Student: Which surface does this nanobody cover on its target, a CBM2 domain-containing protein?

Target: MAVYSVVNSWSGGFQGSVEVMNHGTSPLNGWAVQWKPGTGTTIGSAWNGALTKGSDGSVTVRNVDHNRVINPDGSVTFGFTATSSGNNFPVGTIGCVG

Starting nanobody: QVQLQESGGGLVQAGGSLRLSCAVSGSTLNIYYMGWYRQAPGKQREFVASISQGGIISYRDSVKGRFTISRDNAKNTVYLQMNSLKPEDTAVYYCNARSFPYYNDTEVQKYWGQGTQVTVSS

In silico complex, binder last:
Amino acid sequence: MAVYSVVNSWSGGFQGSVEVMNHGTSPLNGWAVQWKPGTGTTIGSAWNGALTKGSDGSVTVRNVDHNRVINPDGSVTFGFTATSSGNNFPVGTIGCVG
Amino acid sequence: QVQLQESGGGLVQAGGSLRLSCAVSGSTLNIYYMGWYRQAPGKQREFVASISQGGIISYRDSVKGRFTISRDNAKNTVYLQMNSLKPEDTAVYYCNARSFPYYNDTEVQKYWGQGTQVTVSS
């Protein structure tokens, strides 16, 4: 399960932080979070995760080497910046792929 | 600081219902997650249900269809409606909140309540 929050905002952009949580009973060995940003939102950069952008407008953030394993009841966090030319910072659907 | 107080636990017959409450007080800035966890004697604490700031809800598979999490923003309170209770639901139930307290901070602050006992007799 991945849950994000807007932790900073400014004219034309915002910063999000994401907690990737293991609600299961076994360790996750590797993780990825994929979502499609709302209309008018473009993801710029990410840290504590490897960002990849898809041709359909989706984005994927995958683990890096040091945060690959998430034990049960554990979590990792990553951050990102985004530009927004539209309305309020929209909440997209966030999925977690193990 | 964030303070969490659970209530609504008790003894109930199998098949019965209970409604747990978690009242949130103190500095509630940037709370993005509220969750219920439980721990039975001799077992590891386990996830039960959660609700995000954006309204995304998740349940442990064994409680889907029986438990419902909800939030009352006016009262800063999160509820867990537990129906069709089974003896295996017996545990101490804990409320959990998570926040990012400052800008550019990837350090999650986790807050826990004291727990409320739920006992389901056959």

Tutor: Mainly a face of strands, including target Val3, Ser5, Val7, Ser17, Glu19, Met21 and Thr77, bordered by loops. Numbering is sequential along each chain, not by antibody convention. Every structure and every gain, loss or tie here is a computational estimate, not a measurement.

Student: The first trial swaps binder CDR3 residues: p.Arg98Glu, p.Phe100Trp and p.Tyr103His. Arg98 salt-bridges target Glu19, Phe100 touches target Ser5, Val7, Ser17 and Thr77, and Tyr103 lacks steady contact. What happens to binding?

Tutor: It is predicted to become far weaker, with no reliable placement. Glu98 may repel target Glu19, though the bulkier tryptophan could also contribute.

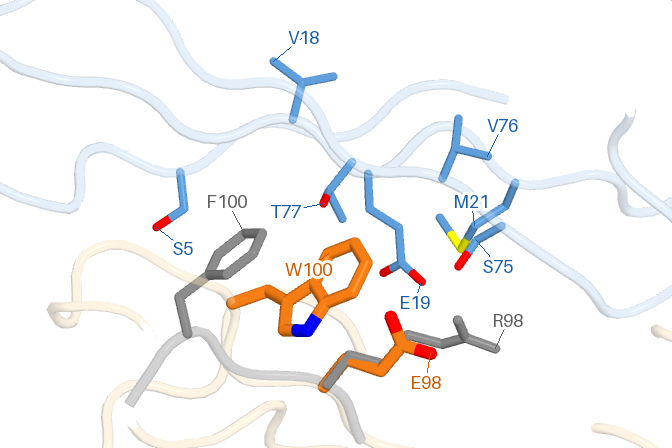
Swaps p.Arg98Glu and p.Phe100Trp, overlaid on the earlier pose near target Glu19 and Thr77, with old side chains gray, new ones orange and target residues blue. Each close-up shows one of several predicted models, with close polar atoms joined by dashes; the description keeps to bonds found in a majority of the models.

Student: Next come p.Gly54Tyr and p.Ser58Asp in CDR2, with p.Asn104Ser. Only Ser58 has a partner, target Met1. Are they beneficial?

Tutor: Yes, by prediction, so this becomes the reference, the best design so far, on which further swaps are made. Tyr54 reaches target Tyr4, Asp58 adds a hydrogen bond to target His23, and Ser104 grazes target Val7. Either the ring or the bond could help.

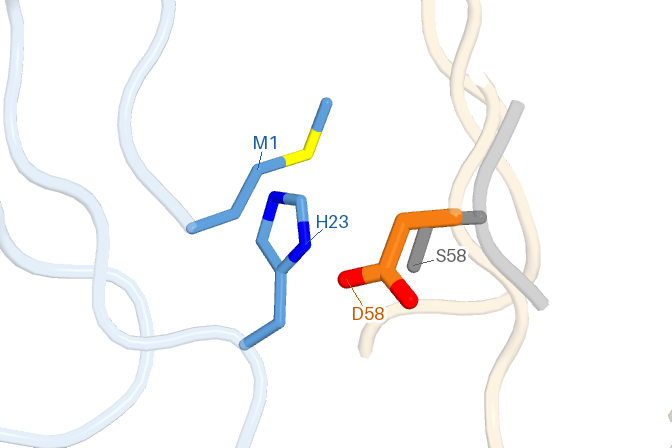
Swap p.Ser58Asp beside target Met1 and His23.

Student: Do p.Phe100Tyr and p.Tyr102Ser compromise recognition? Phe100 retains its partners, while Tyr102 has none.

Tutor: Yes, predicted recognition suffers. Tyr100 keeps only target Val7, and binder Asp105 loses hydrogen bonds to target Ser17 and Trp47, suggesting that CDR3 shifts.

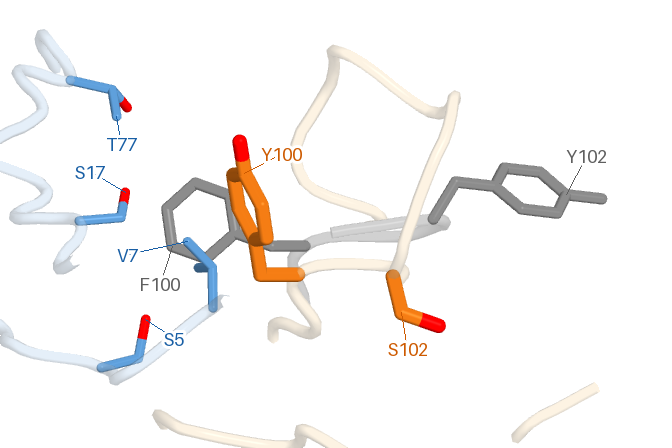
Swaps p.Phe100Tyr and p.Tyr102Ser near target Val7 and Ser17.

Student: What follows if p.Phe100Tyr comes with p.Ser99Thr, at a position without steady contact?

Tutor: Modelled binding weakens. Thr99 finds no partner. Tyr100 touches target Val7 and hydrogen-bonds to Ser17, which perhaps fails to offset losing Ser5 and Thr77.

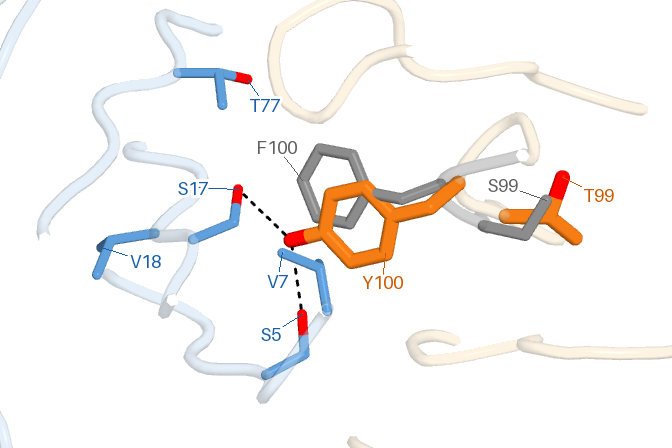
Swaps p.Ser99Thr and p.Phe100Tyr near target Ser5, Ser17 and Thr77.

Student: Asp58 touches target Met1 and bonds to His23, while binder Thr106 skims target Thr77. Do p.Asp58Ser and p.Thr106Ile help?

Tutor: Yes, they are predicted to, and both enter the reference. Ile106 rests against target Asn48 and Thr77, plausibly supplying useful nonpolar surface. Binder Tyr54 gains a hydrogen bond to target Val6's backbone. Target His23 trades its bonds with binder residues 33 and 58 for one with Tyr37.

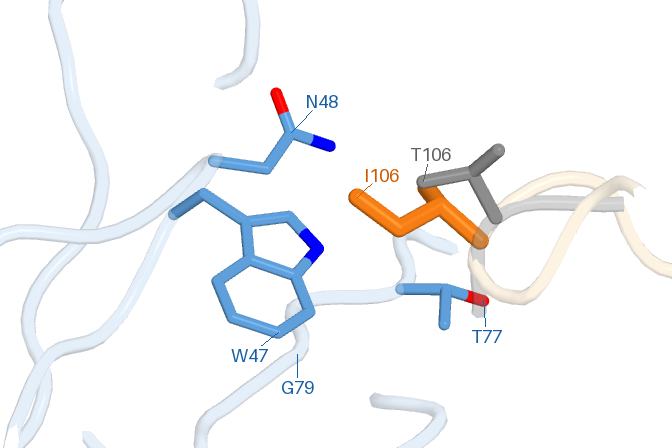
Swap p.Thr106Ile near target Asn48 and Thr77.

Student: Phe100 now touches target Ser5, Val7 and Ser17, and Ser104 nothing steadily. Do p.Phe100Tyr and p.Ser104Asn impair recognition?

Tutor: No, it is computed to stay about level, so the reference stands. Asn104 finds no partner, and Tyr100's hydrogen bond to target Ser17 may balance losing Ser5.

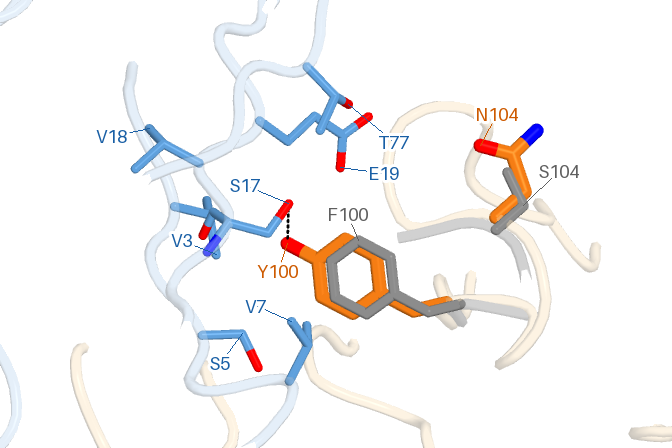
Swaps p.Phe100Tyr and p.Ser104Asn near target Ser5 and Ser17.

Student: What is the consequence of pairing p.Phe100Tyr with p.Leu29Ser, at a CDR1 position lacking contact?

Tutor: Essentially none is predicted. Ser29 stays free, and Tyr100 touches target Val7 and Ser17 without that bond. Either ring seems acceptable in this background.

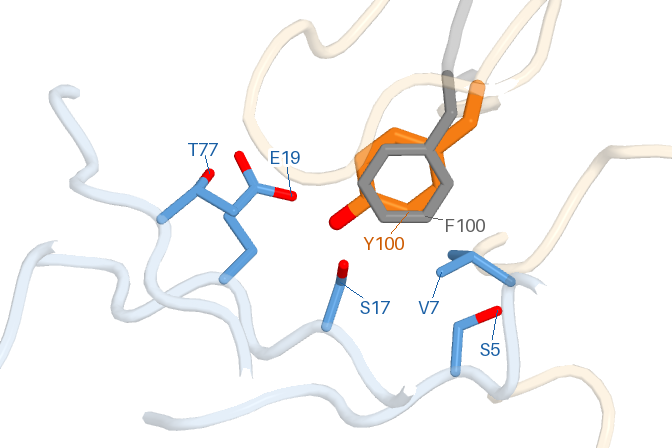
Swap p.Phe100Tyr near target Val7 and Ser17.

Student: Are p.Thr28Ile, p.Tyr54Gly and p.Asp105Gly beneficial? Thr28 has no partner, Tyr54 engages target Val6 and Phe89, and Asp105 brushes target Gln15, Ser17 and Thr77.

Tutor: No, the prediction is detrimental. Gly105 makes a backbone hydrogen bond to target Ser17, but Ile28 and Gly54 hold nothing. Losing Tyr54's ring and bond is a plausible cause.

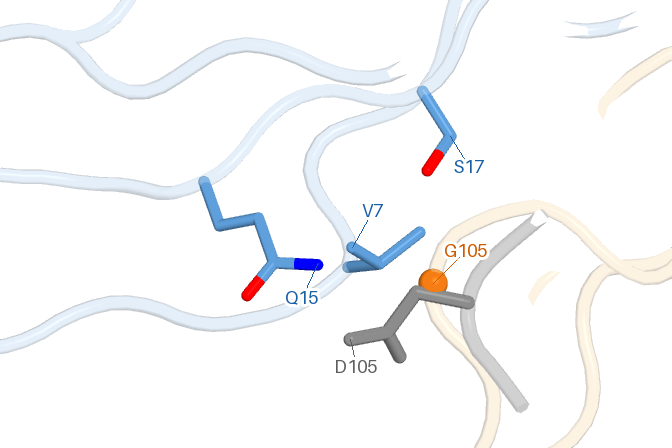
Swap p.Asp105Gly near target Gln15 and Ser17.

Student: Binder Tyr32, in CDR1, touches target Val3 and hydrogen-bonds to Glu19. Does p.Tyr32His, again with p.Tyr54Gly, compromise recognition?

Tutor: Yes, severely in the prediction. His32 keeps both contacts, but Gly54 merely grazes target Val91, and binder framework Arg45 loses its salt bridge to target Asp73. The whole nanobody may settle differently.

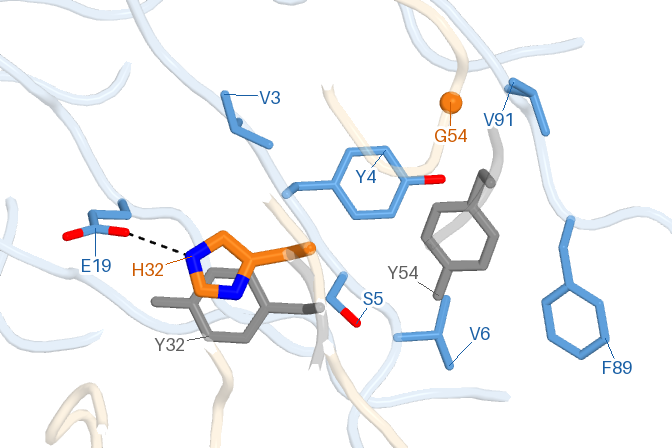
Swaps p.Tyr32His and p.Tyr54Gly near target Val3, Glu19 and Phe89.

Student: What do p.Phe100Tyr, p.Pro101Ala and p.Tyr102Ser do together? Only Phe100 has partners, still target Ser5, Val7 and Ser17.

Tutor: Predicted binding strengthens, and all three carry forward. Tyr100 touches target Val7 and bonds to Ser17, while binder Tyr54 picks up target Ser5. Ala101 and Ser102 remain free. Removing proline might let the loop relax, but the background has also changed since the other two swaps were last paired.

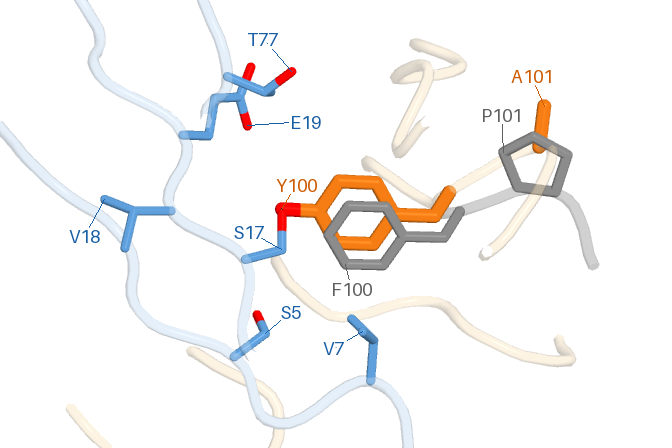
Swaps p.Phe100Tyr and p.Pro101Ala near target Val7 and Ser17.

Student: Tyr32 holds target Val3 and Glu19, and Tyr54 holds target Ser5, Val6 and Phe89. Are p.Tyr32Ser and p.Tyr54Lys useful?

Tutor: No, they are predicted to be very harmful, leaving the pose uncertain. Neither a short serine nor a charged lysine is likely to replace a ring's broad contact.

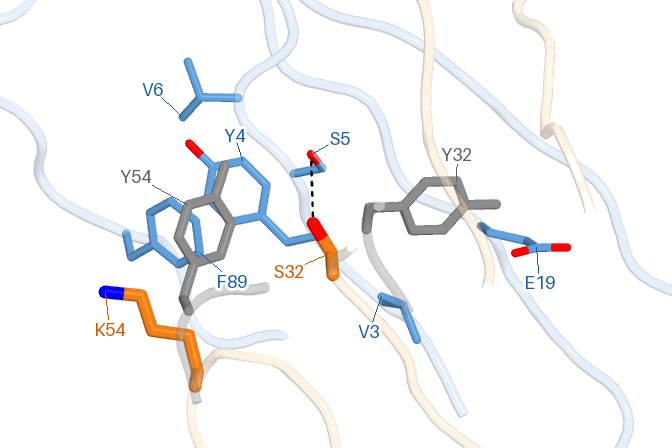
Swaps p.Tyr32Ser and p.Tyr54Lys near target Val3, Glu19 and Phe89.

Student: Do p.Ile57Thr and p.Ser99Thr harm recognition? Neither position steadily touches the target.

Tutor: No, modelled recognition improves, giving a new reference. Neither threonine gains a partner, so contacts don't explain this.

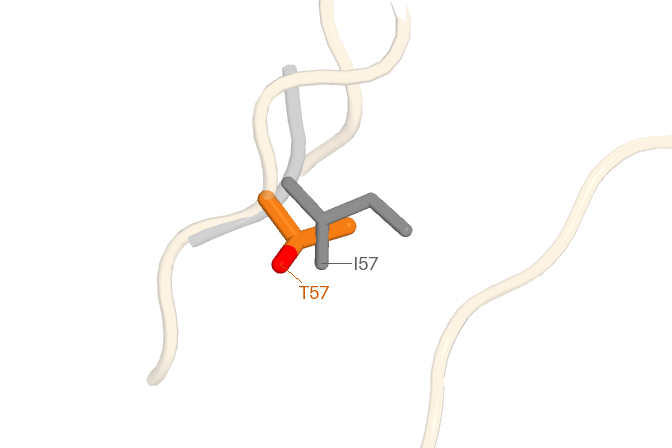
Swap p.Ile57Thr, with no target residue close enough to draw.

Student: Asp105 now hydrogen-bonds to target Gln15, Trp47 and, through its backbone, Ser17. Ile106 touches target Asn48, Thr77 and Phe78. How do p.Asp105Glu and p.Ile106Leu affect binding?

Tutor: It is predicted to stay much the same, so neither is kept. Glu105 loses those bonds. Leu106 meets target Ser17 and Phe78 and makes a backbone bond to Thr77, possibly compensating.

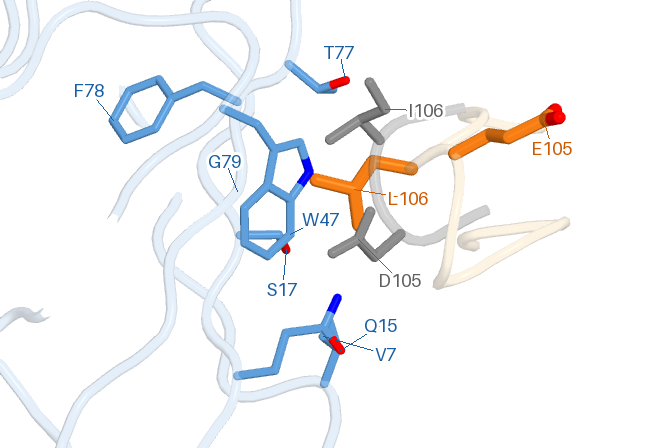
Swaps p.Asp105Glu and p.Ile106Leu near target Trp47, Thr77 and Phe78.

Student: Is there a benefit from p.Ser52Thr and p.Asp105Tyr? Ser52 has no partner, and Asp105 has those same bonds.

Tutor: Yes, a predicted one, and both join the reference. Thr52 lightly meets target Val3. Tyr105 keeps the backbone bond to target Ser17 and leans on Val7, where covering nonpolar surface may outweigh the lost bonds.

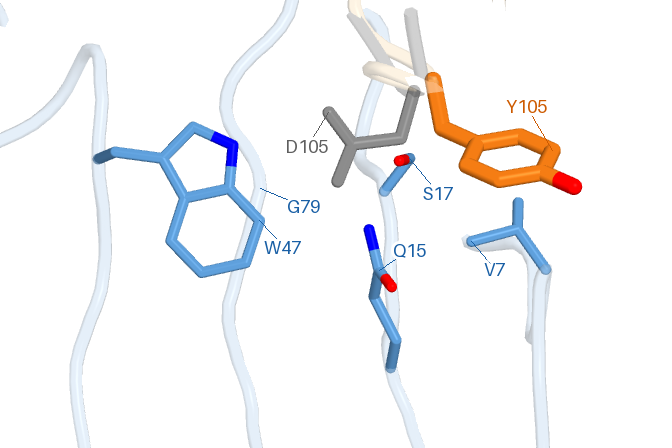
Swap p.Asp105Tyr near target Val7 and Ser17.

Student: Do p.Tyr32Trp and p.Tyr105Glu compromise recognition? Tyr32 engages target Val3 and Glu19, and Tyr105 engages target Val7 and Ser17.

Tutor: Yes, predicted recognition falls sharply, and no dependable pose emerges. Glutamate at 105 was tolerated earlier, which casts suspicion on tryptophan's bulk and missing hydroxyl, without isolating it.

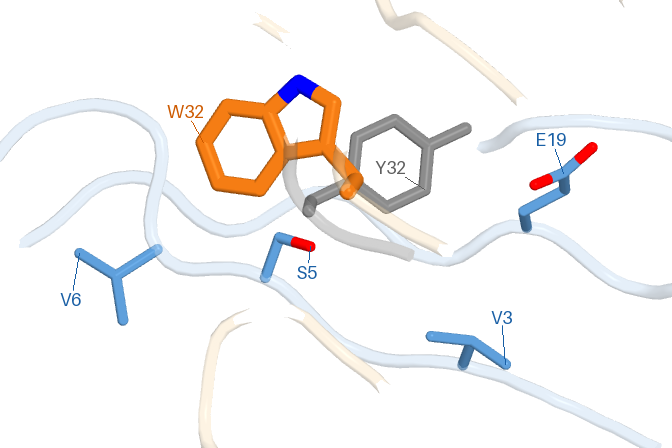
Swap p.Tyr32Trp near target Val3 and Glu19.

Student: Binder Tyr33 touches target Met1, Val3 and Met21, while Tyr54 still holds target Ser5, Val6 and Phe89. What results from p.Tyr33Phe and p.Tyr54Glu?

Tutor: Much weaker predicted binding. Phe33 loses target Met1, and Glu54 only brushes target Tyr4. Losing Tyr54's contacts probably matters, though Tyr33's hydroxyl may too.

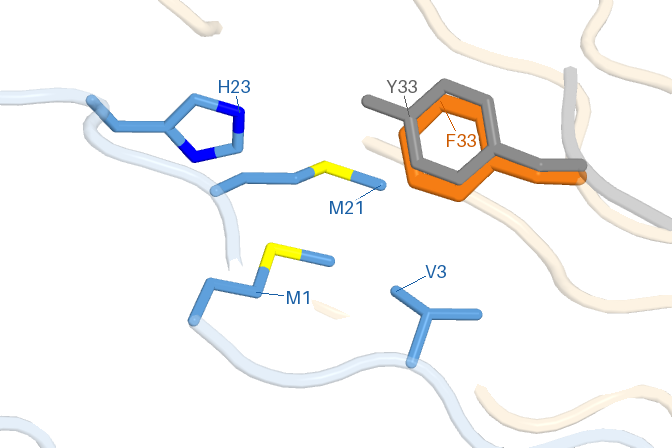
Swap p.Tyr33Phe near target Met1, Val3 and Met21.

Student: Which design is best overall?

Tutor: The reference that gained p.Ser52Thr and p.Asp105Tyr, predicted to be far better than the start, with a confidently modelled interface.

Final nanobody: QVQLQESGGGLVQAGGSLRLSCAVSGSTLNIYYMGWYRQAPGKQREFVASITQYGITSYRDSVKGRFTISRDNAKNTVYLQMNSLKPEDTAVYYCNARTYASYSYIEVQKYWGQGTQVTVSS

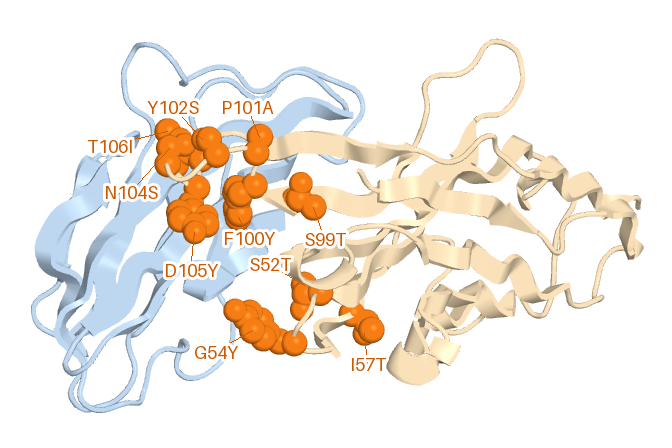
The final complex, with target pale blue, binder pale orange and side chains differing from the start as orange spheres.

Student: What does this target want from a binder?

Tutor: The predictions favor aromatic side chains across its strands: binder Tyr32 and Tyr33 over target Val3, Tyr54 against target Phe89 and bonded to Val6's backbone, and Tyr100 and Tyr105 around target Val7 and Ser17. Phenylalanine also serves at 100. Binder position 106 suits a branched nonpolar residue near target Thr77 and Phe78. Binder Arg98 and Arg45 complement acidic target Glu19 and Asp73, with Tyr32 also bonding to Glu19.

They disfavor replacing Tyr32 or Tyr54, or putting an acid at binder position 98. Since the swaps always come in groups, each individual preference remains an inference.